# Mutating a nanobody against a stress-response A/B barrel protein

The target is a stress-response A/B barrel domain-containing protein from leotiomyceta, possibly just one domain of it.

Target sequence: MAPITHIVLFKYRSTLPWSTLQDHFTSFRGLQSTCLHPSTGAPYILSLRMGQNNSWEPHSKGMTHGFVLEFASQEHLDYYLLEDPVHAAFSAKARPLIEDSVVVDIQDGVLVGAKPEKPGRRAGGKWPGG

Starting nanobody, numbered sequentially along the chain: QVQLQESGGGLVQAGGSLRLSCAASGSIGDFAVWTWYRQAPGKQREWVATMWPGDVKNYASSVEGRFTLSRDNAKNTVYLQMNSLKPEDTAVYYCNLRTVLGEYWGQGTQVTVSS

Here is the predicted structure of the unmutated complex.
């Protein structure tokens, strides 16, 4: 299977101190080195790209930043989102900074098909990774 | 810049115990992840145990139930208590620290378990 691309768009609250955002982005960048898979003790985020939304088009829906992560498998992405203690601590600290979000997960070349919903997750959805 | 200092290795008879320490100099910040690895002569480095933020701990199956992680935040130090040691545990044990700023390694401490 192709790697999974985990795409996250965040709208950060407009009133945040720059130092708070800088610490947050440093911690976000740091996930690639600190998120370790429990079966290997090794990093499992294949790549992480991040930046300010610089689009001039009127289609951003207020999203201020984008983050693109790559995982080797669905199992790794599921672990990241549901079990990884570094991600959990990061997400808890990040949540008050984030006003809105969009999450899209894709595999390159898979353009048609159904992905089953997770049991018991229809109401509210999960807070996006990252 | 962070430097790691391991200590506590040595020679011990099978069934005995040792406590390894790894102390970090400098600021390690939030989200620090501590890992112990070991490497026996002629073998690949093997993951032993990981200490996660929030005192979450994970162990390799070969050591689970015998090795225990703990830490002292005031001293920026993690400990590996090794009980019921076997000759198969003989290796150089390396401390690894991952922070948001980088990855750091200790120089290693020798553990030798005689039968």
């Amino acid at each position: 299977m192709a790697p999974i691309t985990h795409i996250v768009l965040f709208k950060y609250r407009s009133t945040l101190p720059w130092s708070t955002l800088q610490d947050h982005f440093t911690s976000f960048r740091g996930l690639q080195s600190t998120c370790l898979h429990p079966s290997t003790g090794a990093p499992y985020i294949l790549s992480l790209r991040m930046g300010q939304n610089n689009s001039w088009e009127p289609h951003s829906k207020g999203m201020t930043h984008g983050f693109v992560l790559e995982f080797a498998s669905q199992e790794h992405l599921d672990y990241y989102l549901l079990e990884d203690p570094v991600h959990a601590a990061f997400s808890a600290k990040a949540r008050p900074l984030i006003e809105d979000s969009v999450v899209v997960d894709i595999q390159d070349g898979v353009l048609v098909g159904a992905k089953p919903e997770k049991p018991g997750r229809r109401a509210g959805g999960k807070w996006p990774g990252g | 810049q962070v430097q790691l200092q391991e200590s506590g290795g040595g020679l011990v008879q099978a069934g005995g115990s040792l406590r390894l320490s790894c102390a970090a100099s400098g600021s390690i910040g939030d989200f620090a992840v501590w890992t112990w690895y070991r490497q026996a002569p002629g073998k690949q480095r093997e993951w032993v145990a990981t200490m996660w933020p929030g005192d979450v701990k994970n162990y390799a199956s070969s050591v689970e139930g015998r090795f225990t992680l703990s830490r002292d935040n005031a001293k920026n130090t993690v400990y590996l208590q090794m009980n019921s040691l076997k000759p198969e545990d003989t290796a150089v044990y390396y401390c690894n620290l991952r922070t948001v700023l980088g990855e750091y390694w200790g120089q290693g401490t020798q553990v030798t378990v005689s039968s």

All structures and effects here are a model's predictions, and real binding may differ.

1. The mutant carrying V56I in CDR2 and R98N in CDR3 scored below the starting design, which remained the incumbent. Binder V56 had rested against target P85, while R98 hydrogen-bonded to the target's S33 backbone and lay along L36 and P43. The mutant could not be placed reliably. Asparagine may be too short to do arginine's job, though the paired mutations left the cause open.

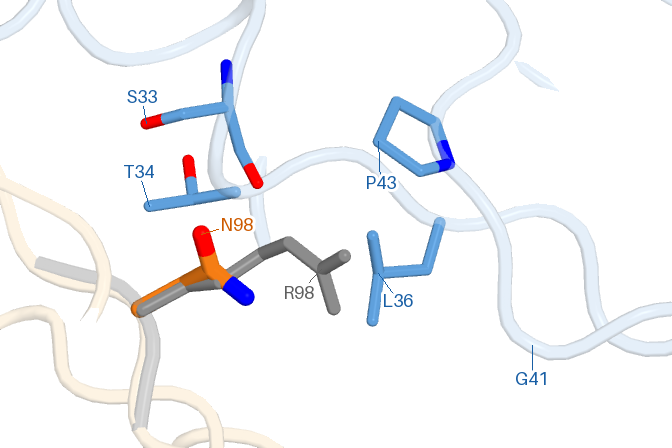
R98N overlaid on the earlier pose near target S33, L36 and P43, with the old side chain gray, the new one orange and target residues blue. The close-ups each come from a single predicted structure, whose polar contacts are dashed; the text counts only contacts that most of the models share.

2. With V33S in CDR1 and W52Y in CDR2, predicted binding was weaker. Binder V33 had touched target T34, and W52 had covered the target's L36, P85 and V86. Both replacements offer less nonpolar surface, but the model found no dependable arrangement to show which mattered.

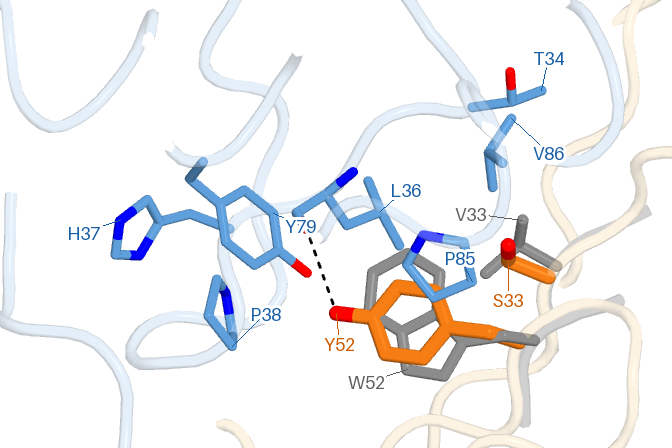
W52Y and V33S near target T34, L36, P85 and V86.

3. V56I, paired with V100S in CDR3, scored above the incumbent and replaced it. Binder I56 kept the contact with target P85. Serine at 100 touched only T26, where valine had also reached S27 and G30 on the same target helix. Binder T99 lost its backbone hydrogen bond to target S33, while W47 and N58 gained packing against target S39 and P38, respectively. A smaller residue at 100 may have let the nanobody settle toward that loop. Isoleucine's success here also pointed suspicion at R98N in the first mutant.

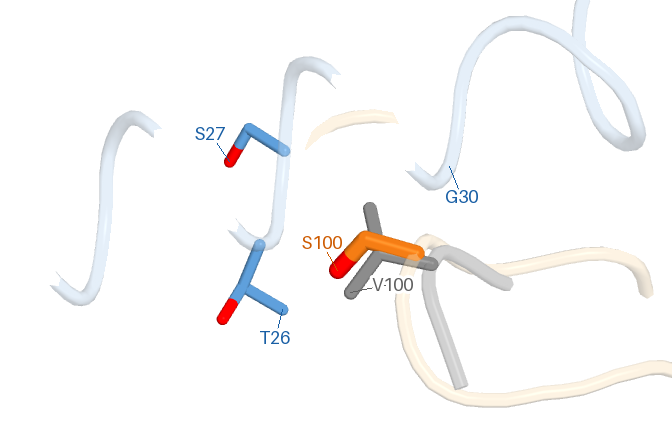
V100S beside target T26, S27 and G30.

4. Combining V33Q and S100Q was computed to be strongly unfavorable. In the incumbent, binder V33 sat against target T34 and L36, and S100 against T26. The mutant's placement was uncertain. Glutamine is longer than either residue and may have crowded these spots, or brought a polar amide against the target's leucine.

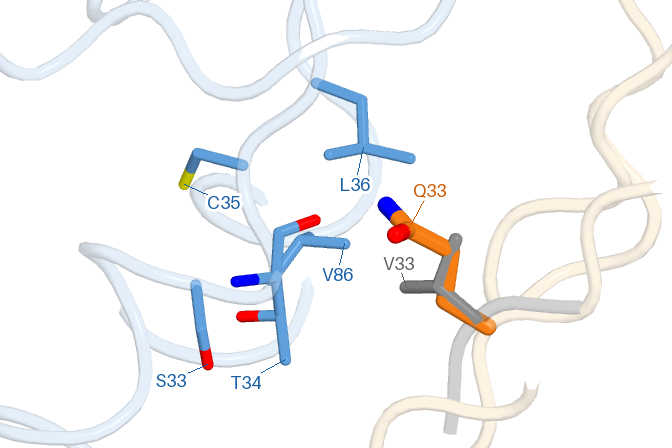
V33Q overlaid on the earlier pose near target S33, T34 and L36.

5. Predicted binding fell sharply with R98T and S100Q. Binder R98 had hydrogen-bonded to the target's S33 backbone and leaned on T34 and L36, while S100 met T26. No trustworthy pose emerged. Threonine lacks the reach of arginine, but S100Q was shared with the previous mutant and could also have been responsible.

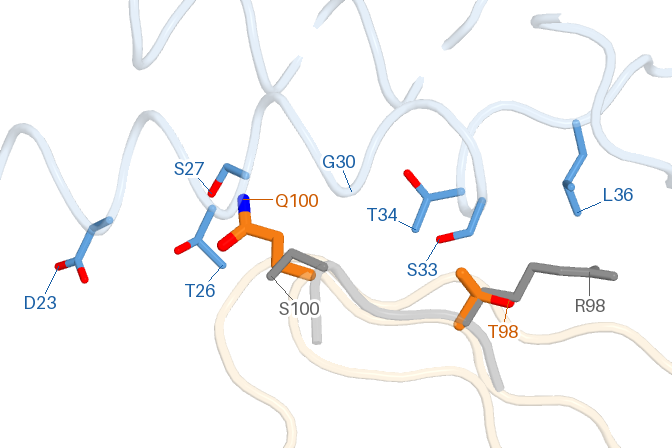
R98T and S100Q overlaid on the earlier pose near target T26, S33, T34 and L36.

6. F31L in CDR1 and N58T in CDR2 gave stronger predicted binding, and this mutant became the incumbent. Leucine retained phenylalanine's contacts with target S27, A89 and F90, giving up K93, so an aliphatic side chain seemed sufficient for this largely nonpolar patch. Threonine at 58 traded asparagine's hydrogen bond and packing at target P38 for contact with W127.

Elsewhere, binder D30 gained a hydrogen bond to target S27, and framework W47 left target S39 for W127 and P128. Binder Y37 lost its hydrogen bond to the target's G41 backbone, and V33 lost touch with L36. With so much rearranged, neither mutation could be credited alone.

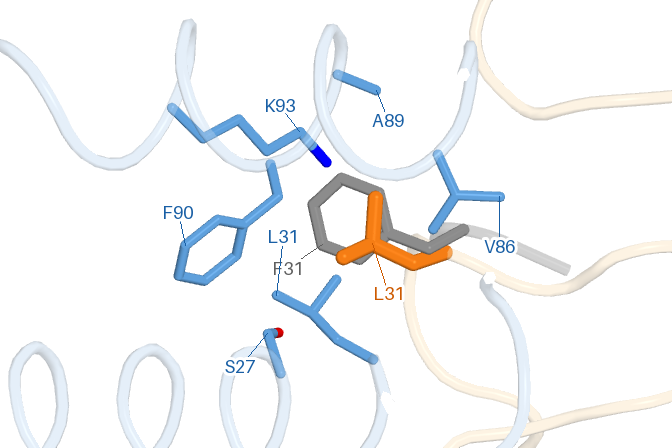
F31L beside target S27, A89, F90 and K93.

7. The L31K and I56A mutant scored far below the incumbent. Binder L31 had nestled against target S27, A89 and F90, whereas I56 only grazed P85. The new contacts could not be read with confidence. Lysine seemed the likelier problem, since burying a charge against nonpolar side chains is costly.

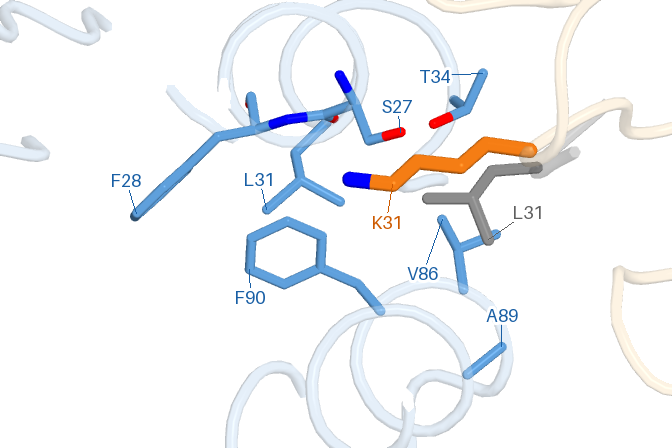
L31K overlaid on the earlier pose near target S27, A89 and F90.

8. W52Q together with T99V in CDR3 was computed to be strongly favorable, and both were carried forward. Binder W52 had spanned target L36, P85, V86 and W127, but glutamine touched only P85. T99's backbone hydrogen bond to target S33, present again in the incumbent, gave way to a valine that just brushed S33 and T34.

The pose shifted. Binder V33 regained target L36, and W47 moved from W127 to S39 and T40, while D30 and L31 both lost their contacts with target S27. Removing the bulky tryptophan may have allowed better seating, although the local contacts did not explain the gain and T99V may have contributed.

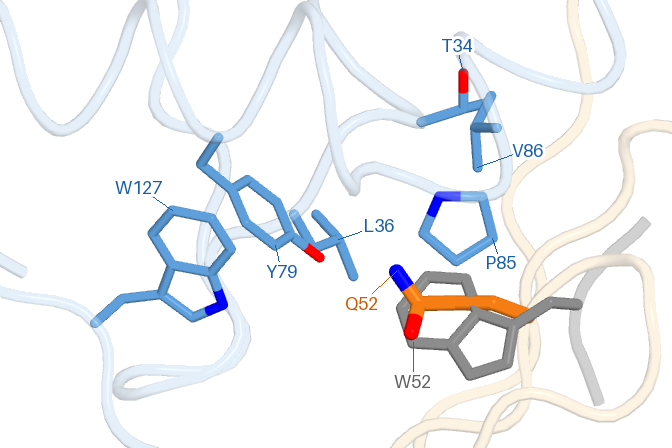
W52Q near target L36, P85, V86 and W127.

9. Two CDR1 mutations, L31R and V33Y, made predicted binding much weaker. Binder L31 had lain against target A89 and F90, and V33 against T34 and L36. The model could not settle on a pose. Arginine, like lysine earlier, would bring charge to a nonpolar patch, and tyrosine may have been too large for valine's space.

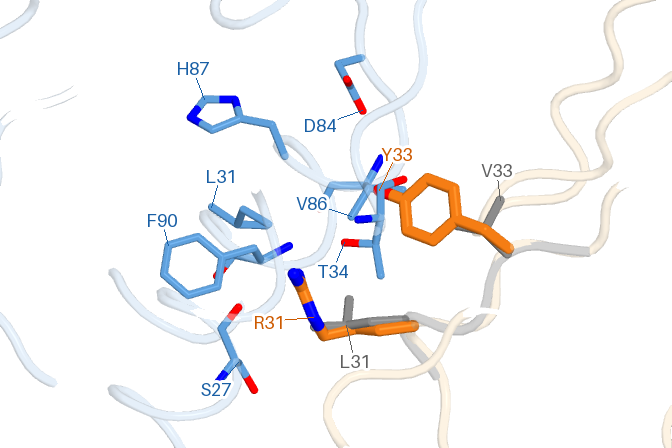
L31R and V33Y overlaid on the earlier pose near target T34, V86 and F90.

10. P53L in CDR2 with R98Y scored well below the incumbent. Binder P53 had contacted target V86, and R98 had engaged S33, T34 and L36. The mutant's binding geometry was unresolved. Losing proline could have loosened CDR2, while tyrosine's rigid ring is a poor copy of arginine's flexible chain.

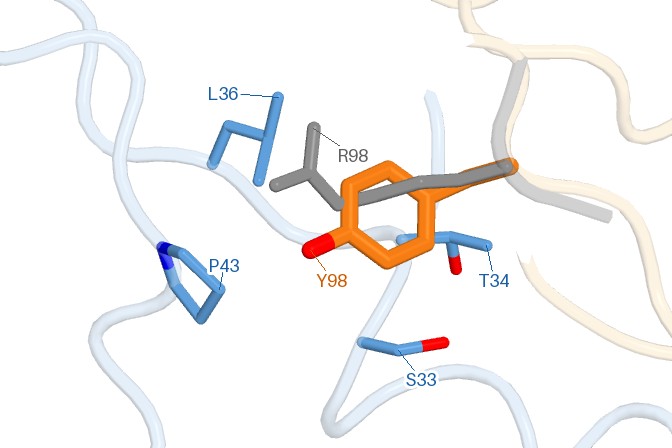
R98Y overlaid on the earlier pose near target S33, T34 and L36.

11. The neighboring CDR3 mutations S100R and L101S were computed to be highly unfavorable. Both original residues had touched target T26, and neither replacement could be located reliably. Arginine may have crowded the helix, and serine would have removed leucine's nonpolar surface.

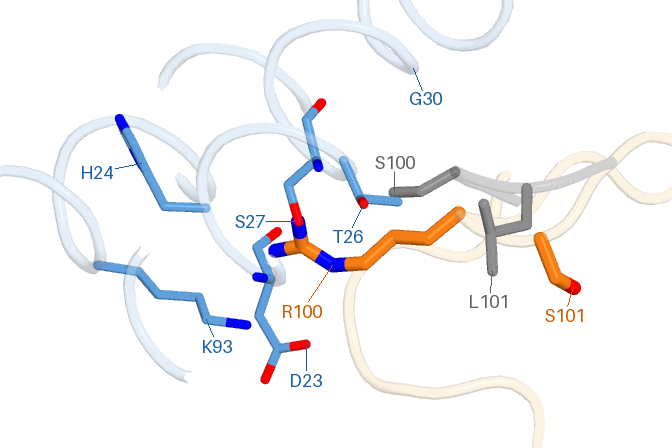
S100R and L101S overlaid on the earlier pose near target T26, S27 and G30.

12. For D30N in CDR1 with I56L, predicted binding was far weaker. Binder D30 had formed a salt bridge with target K93, which the neutral asparagine scarcely reached. Leucine at 56 still met target P85, but binder L31 lost contact with F90. Because asparagine is close to aspartate in size, the result suggested that the charge helped anchor CDR1, though I56L could have played a part.

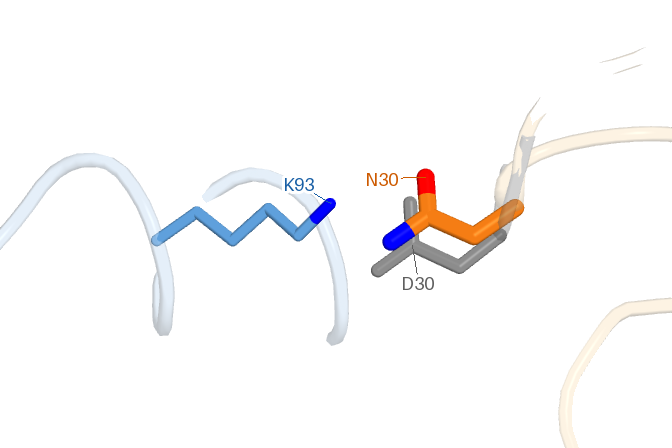
D30N beside target K93.

13. A mutant with L31F and R98Y scored far below the incumbent. Its pose was too uncertain to tell what became of binder L31's contacts with target A89 and F90, or R98's with S33, T34 and L36. Phenylalanine at 31 had been accommodated in earlier designs, so losing the arginine was the more plausible cause.

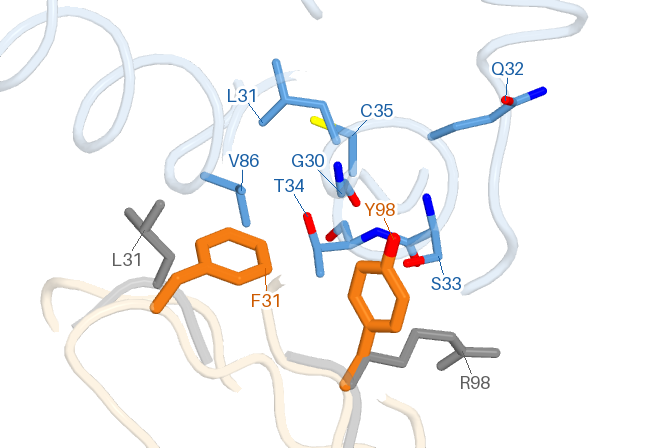
L31F and R98Y overlaid on the earlier pose near target G30, S33, T34 and V86.

14. V33L and V99L together weakened predicted binding greatly. Binder V33 had fitted against target T34 and L36, with V99 at the fringe of S33 and T34. No reliable placement was found. Both mutations preserved nonpolar character, which suggested a problem of size or branching.

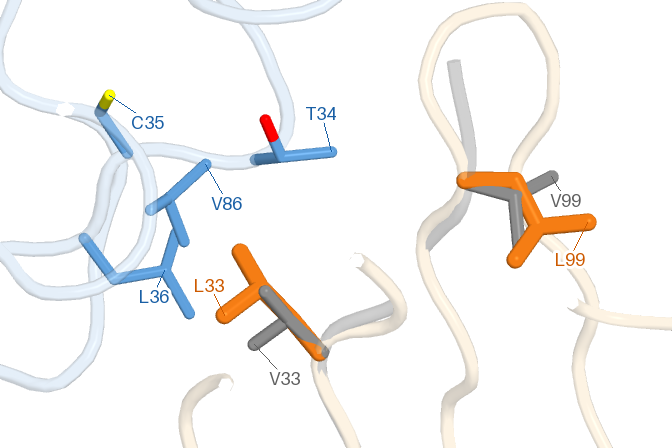
V33L and V99L overlaid on the earlier pose near target T34, L36 and V86.

15. Introducing D30W and R98W was computed to be very unfavorable. This removed both binder D30's salt bridge partner role with target K93 and the arginine that bonded to the target's S33 backbone. The resulting pose was doubtful, and added aromatic surface apparently could not replace those polar interactions.

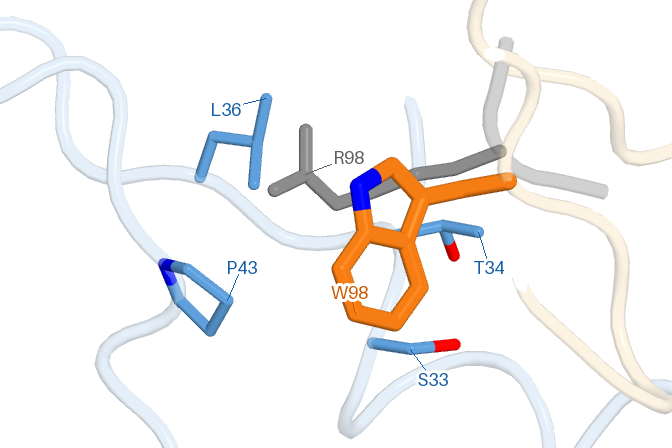
R98W near target S33, T34, L36 and P43.

16. D30A with T58Y scored below the incumbent. Binder A30 made no consistent contact with the target, so the salt bridge to K93 was gone. Tyrosine at 58 touched target P38, as threonine had. The missing charge was again the simplest explanation, although the drop was smaller than with D30N and I56L.

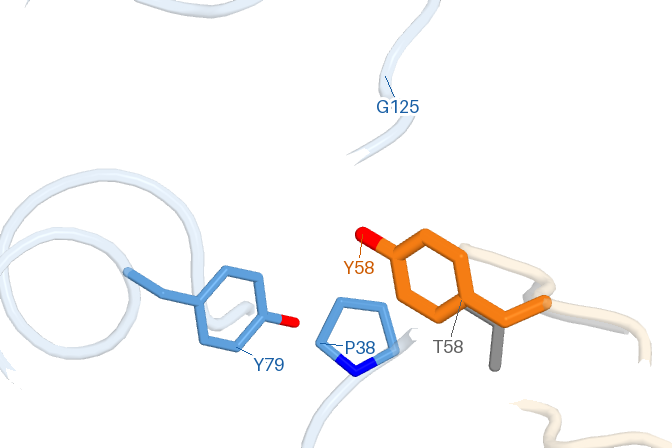
T58Y near target P38, Y79 and G125.

The best design was mutant 8, carrying F31L, W52Q, V56I, N58T, T99V and V100S. It scored far above the starting nanobody, and its interface was predicted with confidence.

Final sequence: QVQLQESGGGLVQAGGSLRLSCAASGSIGDLAVWTWYRQAPGKQREWVATMQPGDIKTYASSVEGRFTLSRDNAKNTVYLQMNSLKPEDTAVYYCNLRVSLGEYWGQGTQVTVSS

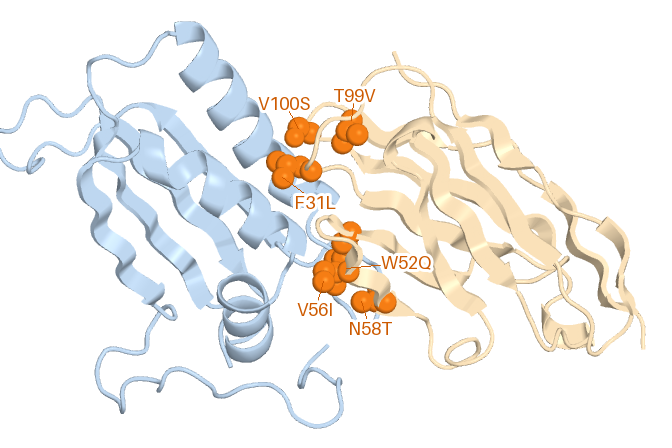
The final complex, with the target pale blue, the binder pale orange and side chains that differ from the start shown as orange spheres.

The predictions favor a binder with two polar anchors: an acidic D30 facing target K93, and a long R98 that hydrogen-bonds to the target's S33 backbone while lying along T34 and L36. Every mutant that replaced either scored lower, though each also carried a second mutation.

Around these anchors, the favored side chains are mostly modest in size. Binder L31 supplies nonpolar contact with target A89 and F90, and compact V33 fits against T34 and L36. In CDR2, Q52 and I56 meet target P85, and P53 meets V86. Framework W47 covers the target loop from P38 to G41, with T58 beside P38. In CDR3, small S100 and nonpolar L101 meet target T26.

The predictions argue against positive charge at binder position 31, departures from valine at 33 and long side chains at 100. They also caution against adding bulk merely to gain contacts, since the only large improvement came in a mutant that gave up a tryptophan.